# A minibinder against a DUF3168 domain-containing protein

The target was a DUF3168 domain-containing protein from Alphaproteobacteria.

Target sequence: MSDPALAVQKAVYEQLTASASLVALISGRVYDSVPEQKSFPYVVIGEDQVNDDGDGCSDGSEIFVDVHVWSRRPGKVEAKSIGGAVRAALGGPIPMEGFATIVGQFYRSHYLTDPGDGLTAHGVLTFRYLVEPL

Starting binder: SLRFPELSPERLARYMRRARRFAIRLYRERYGDDSPSVERVEPSPGPGNTFRVRFPSGIVIFLASYIPR

This is the structural model for those sequences.
Amino acid sequence: MSDPALAVQKAVYEQLTASASLVALISGRVYDSVPEQKSFPYVVIGEDQVNDDGDGCSDGSEIFVDVHVWSRRPGKVEAKSIGGAVRAALGGPIPMEGFATIVGQFYRSHYLTDPGDGLTAHGVLTFRYLVEPL
Amino acid sequence: SLRFPELSPERLARYMRRARRFAIRLYRERYGDDSPSVERVEPSPGPGNTFRVRFPSGIVIFLASYIPR
């Protein structure tokens, strides 16, 4: 069974960087690994979970992907605006190399202020994809 | 049948089966029904690959897919 983890990473990055509205909100700052010196706001492609979703007849995977939003405007308005654009970019089926995406959907999100400094807003958005190898 | 003209009958049946399974999962999540039955699964017209899953309750779940040729 092919593992979709790399394909998911690439597909999420491509969809986020192709979204003009998201790019405008974050000046194109989409990372898989956050640079040592970074400017806010930015988006990070976080962890993914790949669960077996085969059914005796065919291979398949269920994938949950976290995407993180980081913002330093007071409150959570900027983080939630960015999150809305992320949701619009990733909340449906997306092309994944080597796979058919049978389902793509927004799963959940939550937003909080970093308890460390009280100034940084953090959003975590989770997306679910059901895929089959081609 | 013309909704997915480039898919083999085997691939179409496979994708419809996965769509059915997932729609039942969503139905349970949203409505708390332990054992919803599916009335019908069908491809539907649109700019992408879409499946409609109809339940006897009258609820229809639409699942949009990206299926490369």

All structures and binding outcomes here were predicted from modeled complexes, not measured.

## The binder's first helix and third strand

The first variant combined p.Arg21Lys and p.Phe22Leu in the binder's first helix. Arg21 formed salt bridges with target Asp53 and Asp55, while Phe22 lay against target Val103, Gln105, Arg128 and Leu130. Predicted affinity fell steeply relative to the reference, the best design so far, which at this point was the starting binder. No reliable pose emerged. Lysine offers fewer hydrogen-bonding options than arginine and leucine lacks a broad ring, so either swap could have been responsible.

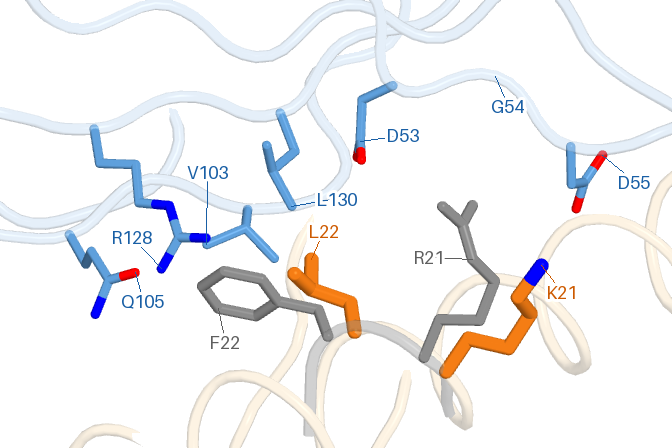
The p.Arg21Lys and p.Phe22Leu swaps near target Asp53, Asp55, Val103 and Leu130, with old side chains in gray, new ones in orange and target residues in blue. Here and below, any dashes link polar atoms that lie close in one sampled model; a bond that most other predictions lack is treated as absent in the text.

Next came p.Arg11Gln with p.Glu29Ala, in the same helix. Arg11 only grazed target Leu134, and Glu29 paired with target Arg128. This variant was predicted to perform far worse than the reference, and its placement was uncertain. Alanine cannot make the salt bridge, a plausible cost, though the Arg11 swap may also have contributed.

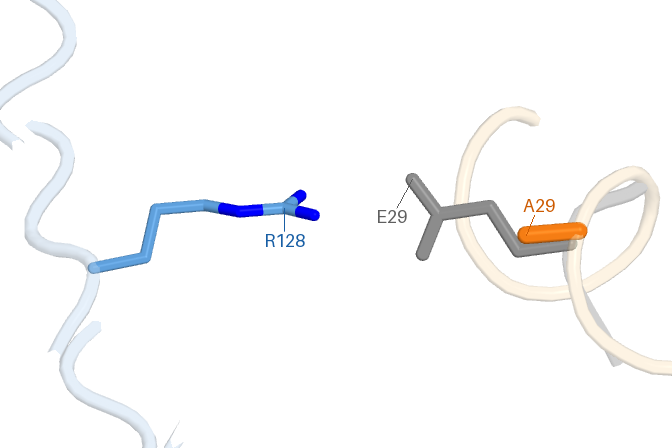
The p.Glu29Ala swap beside target Arg128, laid onto the reference pose.

The p.Arg11Phe swap changed only that arginine at the fringe of target Leu134. Predicted binding was impaired, with no dependable pose. So light a contact hardly explained the loss, although the arginine's charge may have suited this acidic region of the target.

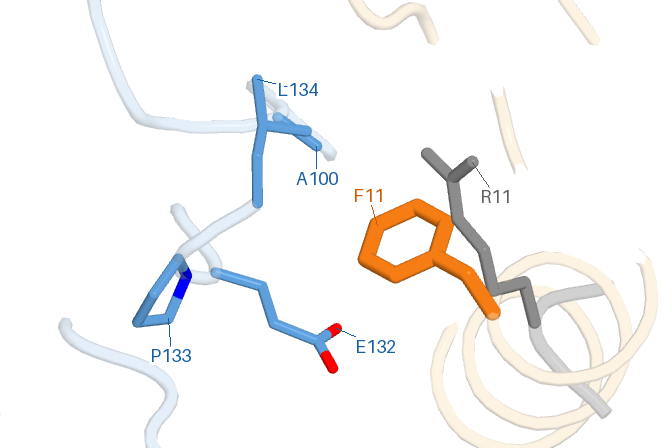
The p.Arg11Phe swap near target Ala100, Glu132, Pro133 and Leu134.

In the binder's third strand, p.Ala64Leu enlarged a residue resting on target Pro93. It had essentially no effect on predicted binding and was not kept. Leucine rested on the same proline and found no new partner, suggesting room for extra bulk but little reward for it.

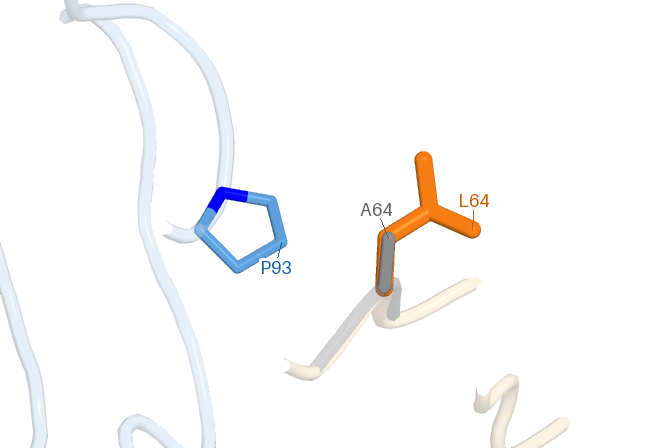
The p.Ala64Leu swap beside target Pro93.

Back in the helix, p.Arg14Leu was paired with p.Arg17Ile. Arg14 leaned on target Ser58 and Glu132, forming a salt bridge with the latter, and Arg17 paired with target Asp55. Predicted affinity dropped far below that of the reference, and the model gave no trustworthy placement. Hydrophobic side chains probably made poor partners for these carboxylates, but the cost could not be divided between the swaps.

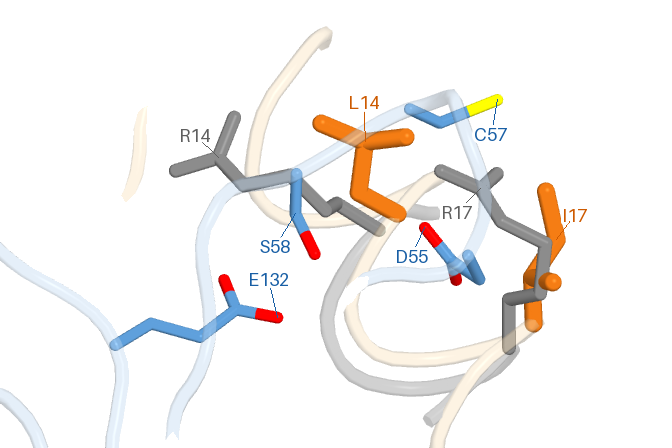
The p.Arg14Leu and p.Arg17Ile swaps near target Asp55, Cys57, Ser58 and Glu132.

## Around target Ala100

The p.Ile67Arg swap fell in the binder's C-terminal loop, where isoleucine just brushed target Ala100. The variant was predicted to do much worse than the reference, and its pose was unresolved. The slight contact did not account for this. Perhaps isoleucine, which favors extended backbones, helped hold the end of the adjoining strand in shape.

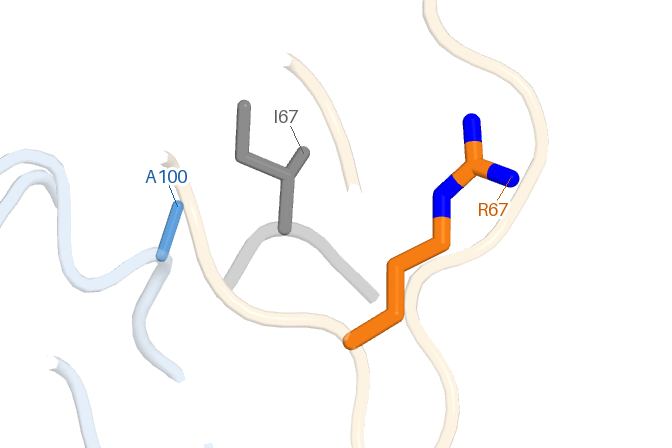
The p.Ile67Arg swap near target Ala100, laid onto the reference pose.

One residue along, p.Pro68Arg replaced a proline nestled against target Ala100 and Leu134. Modeled binding was impaired, and no convincing complex formed. A compact, rigid ring likely suited this nonpolar spot better than a long, flexible, charged chain.

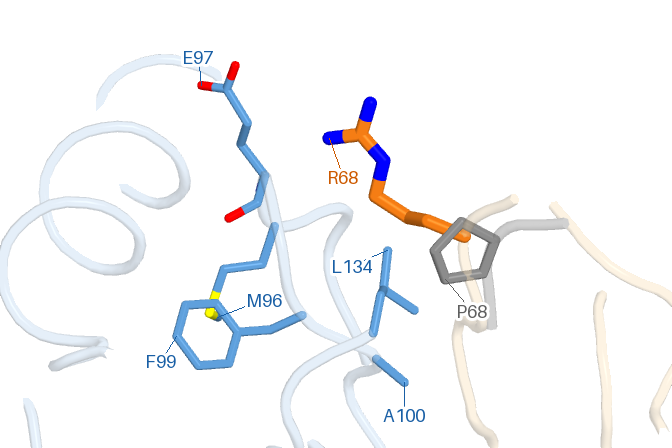
The p.Pro68Arg swap near target Phe99, Ala100 and Leu134.

The p.Tyr15Arg swap altered a helix residue whose ring covered target Ala100, Ile102 and Glu132. It severely impaired predicted binding and left the pose in doubt. Arginine might in principle have paired with the glutamate, but covering the neighboring hydrophobic surface apparently mattered more.

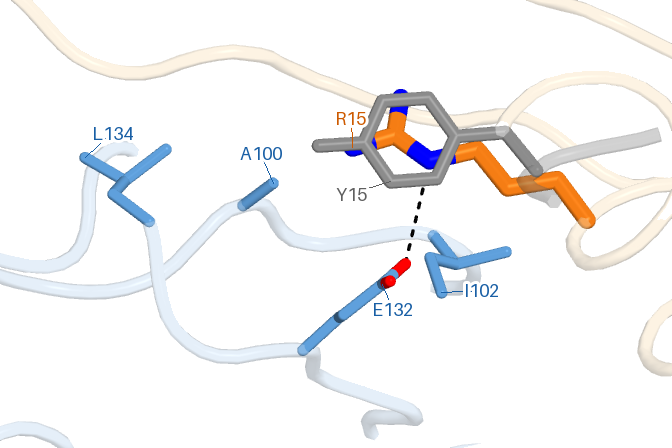
The p.Tyr15Arg swap near target Ala100, Ile102, Glu132 and Leu134.

## The middle of the helix and the flanking strand

Another variant joined p.Arg18Trp to p.Phe22Tyr. Binder Arg18 formed salt bridges with target Asp53 and Glu132, hydrogen-bonded to target Ser58 and the backbone of Asp53 and Asp59, and lay along target Ile102 and Leu130. Phe22 occupied the adjacent patch around target Val103 and Leu130. Predicted affinity fell sharply, with no credible pose. Tryptophan could hardly reproduce that polar network, though the added hydroxyl at position 22 might also have hurt.

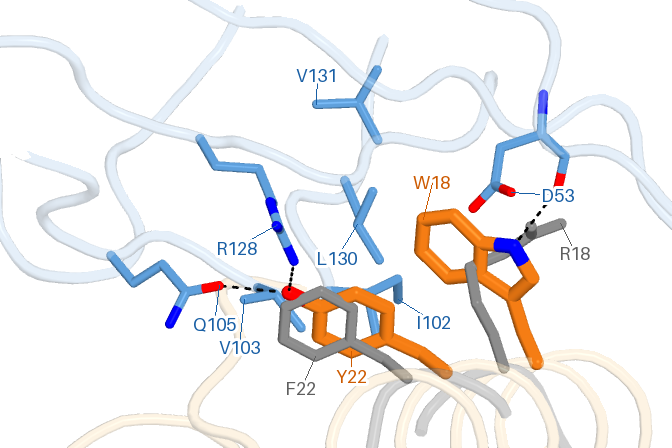
The p.Arg18Trp and p.Phe22Tyr swaps near target Asp53, Ile102, Val103, Arg128 and Leu130.

In the third strand, p.Ile61Tyr changed a residue with no consistent target contact. The variant was predicted to perform worse than the reference and could not be placed reliably. The contacts offered no explanation, although a larger ring could have disturbed the binder's own packing.

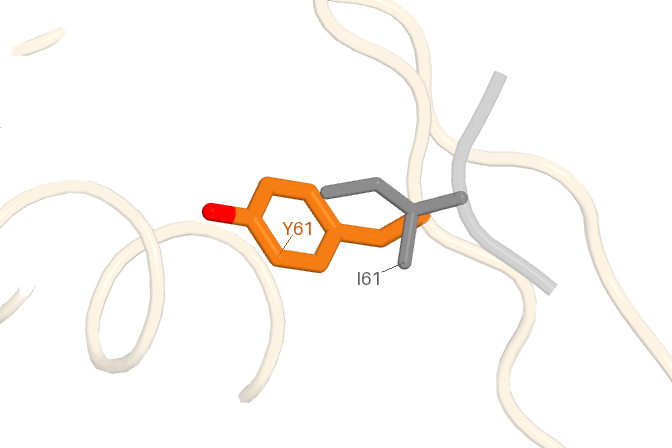
The p.Ile61Tyr swap, with no target residue close enough to draw.

The p.Arg17Tyr and p.Tyr66Phe swaps came together. Helix residue Arg17 paired with target Asp55, while strand residue Tyr66 lay on target Pro93, Ile94 and Pro95 and made a backbone hydrogen bond with target Thr101. Predicted binding was badly impaired, and the pose was uncertain. Phenylalanine could in principle keep both the packing and the backbone bond, so a ring beside the aspartate was a reasonable suspect. A role for the Tyr66 hydroxyl could not be excluded.

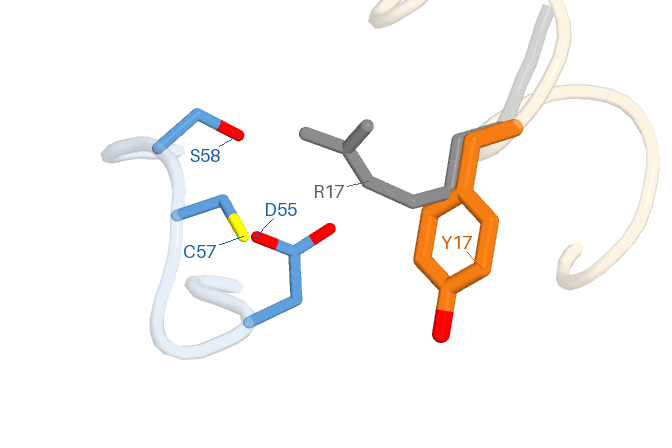
The p.Arg17Tyr swap near target Asp55, Cys57 and Ser58, laid onto the reference pose.

## The target's acidic patch

The p.Arg25Leu swap replaced a helix arginine that bridged target Asp53 and Glu62 while sitting close to the like charge of target Arg128. It greatly weakened predicted binding, and no firm pose was found. Any relief from repulsion was probably outweighed by losing the salt bridges.

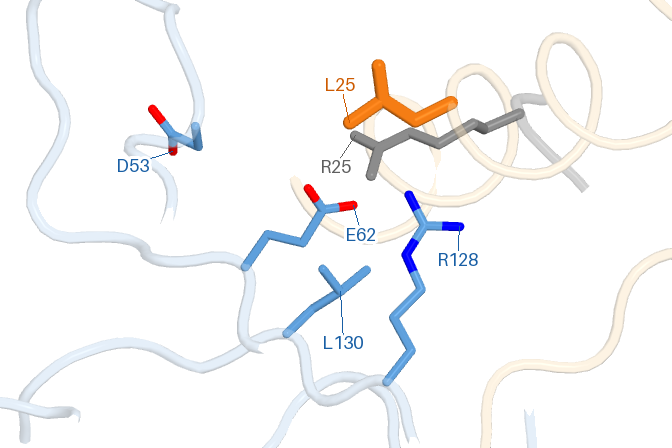
The p.Arg25Leu swap near target Asp53, Glu62, Arg128 and Leu130.

With p.Arg17Asn, the binder's salt-bridge partner for target Asp55 changed on its own. Predicted affinity stayed about level, and the reference was retained. Asparagine hydrogen-bonded to the same aspartate, while binder Arg14 lost its packing against target Glu132. A neutral polar group thus seemed sufficient at position 17. The earlier isoleucine and tyrosine may have suited it less well, but neither was tested alone.

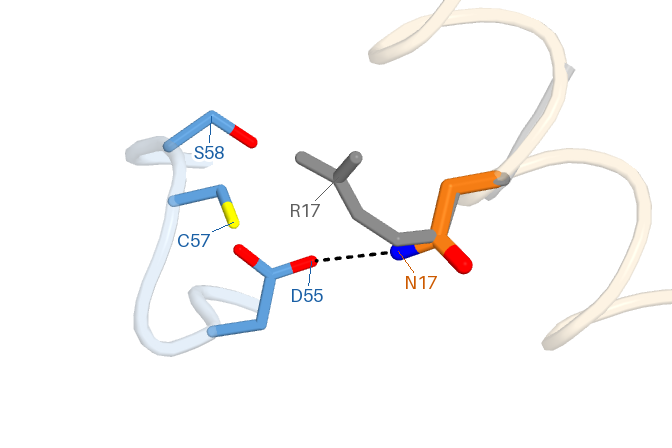
The p.Arg17Asn swap near target Asp55, Cys57 and Ser58.

The p.Arg25Phe swap put a ring in place of the arginine spanning target Asp53 and Glu62. The variant was predicted to fare far worse than the reference, without a dependable pose. Aromatic and aliphatic replacements had now behaved alike, which pointed to the missing positive charge as the likely cause.

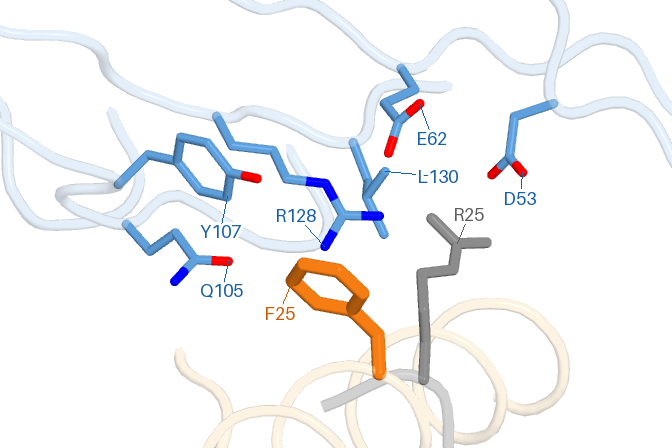
The p.Arg25Phe swap near target Asp53, Glu62, Arg128 and Leu130.

## The rim and the binder's loops

One variant combined p.Leu26Glu in the helix with p.Pro45Ala in a loop. Leu26 skimmed target Gln105 and Arg128, and Pro45 had no lasting target contact. Predicted binding improved, and this variant became the reference, carrying both swaps forward. Glu26 formed a salt bridge with target Arg128, while Ala45 stayed clear of the target. Binder Arg14 traded its packing on target Ser58 and Glu132 for a hydrogen bond to the backbone of target Pro133, and binder Phe22 lost touch with target Gln105. The new charge pair was an appealing explanation, but an effect of the loop swap remained possible.

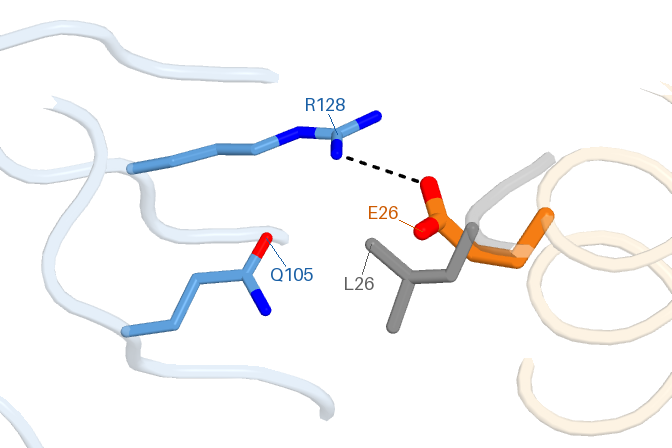
The p.Leu26Glu swap beside target Gln105 and Arg128.

On this background, p.Ile67Pro changed the loop isoleucine, which now sat against target Ala100. The swap strongly impaired predicted binding, and the complex was poorly defined. Proline restricts the backbone and lacks an amide hydrogen, so it may have distorted the end of the strand. As with arginine here, losing isoleucine's shape and extended backbone preference could have been the problem.

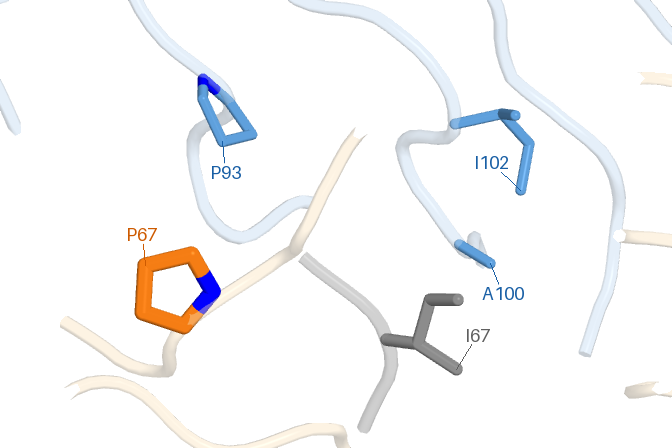
The p.Ile67Pro swap near target Pro93, Ala100 and Ile102, laid onto the reference pose.

In the binder's N-terminal loop, p.Pro5Glu replaced a proline that made no persistent target contact. Predicted affinity rose greatly over the reference, and the swap was kept. Glu5 made no steady contact either. Binder Arg14 gave up target Pro133 and settled back on Ser58 and Glu132, and binder Phe22 regained target Gln105. These shifts largely restored starting contacts and did not explain the gain. An indirect effect on the binder's conformation or charge balance was possible.

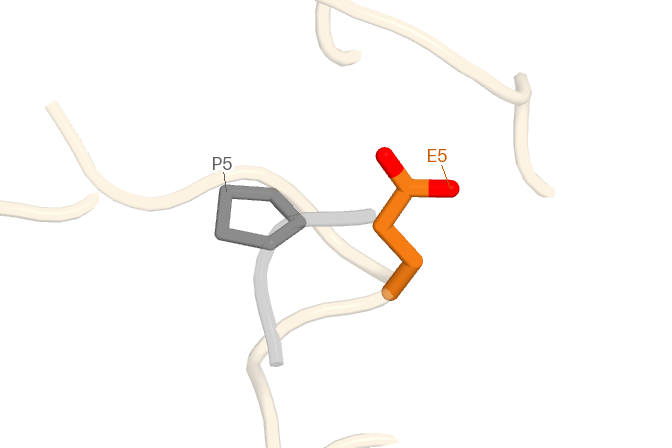
The p.Pro5Glu swap, with the earlier binder laid onto the variant's pose and no target residue close enough to draw.

## The whole interface

The best design carried p.Pro5Glu, p.Leu26Glu and p.Pro45Ala. It was predicted to bind far better than the starting binder, with a confidently modeled interface.

Final binder: SLRFEELSPERLARYMRRARRFAIREYRERYGDDSPSVERVEPSAGPGNTFRVRFPSGIVIFLASYIPR

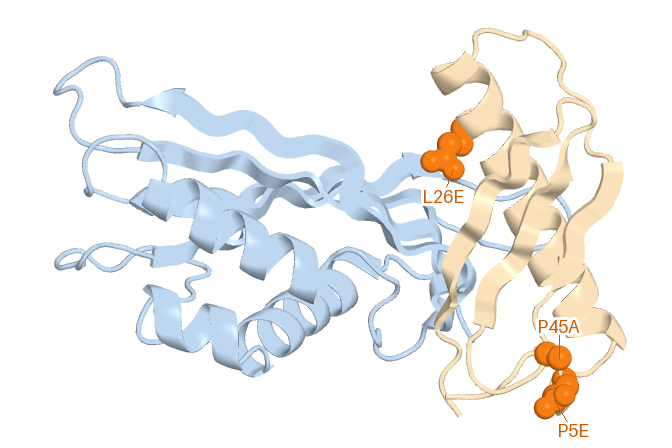
The final complex, with the target in pale blue, the binder in pale orange and the side chains that differ from the start as orange spheres.

The predictions favored a helix presenting arginines at binder positions 14, 18, 21 and 25 to the target's acidic Asp53, Asp55, Glu62 and Glu132. The evidence was cleanest for Arg25, since the others were changed only in pairs. Position 17 also accepted asparagine. Binder Glu29 supplied the opposite charge for target Arg128. Glu26 may have helped there, although its salt bridge was not among the final model's main contacts.

Between the charges, the models favored binder Tyr15 over target Ala100 and Ile102, and retained Phe22 over target Val103 and Leu130. Binder residues 63 to 66 formed a strand that made backbone hydrogen bonds to target Thr101 and Gly104, with Leu63 on target Val103 and Tyr66 on target Pro93 to Pro95. Position 64 accepted alanine or leucine, and Ile67 and Pro68 were preferred beyond the strand.

The predictions argued against replacing the helix arginines with hydrophobic residues, placing arginine at binder positions 15, 67 or 68, or putting proline at 67. They also favored keeping Arg11 and Ile61 and having glutamate at position 5, even though these binder residues made little or no contact with the target.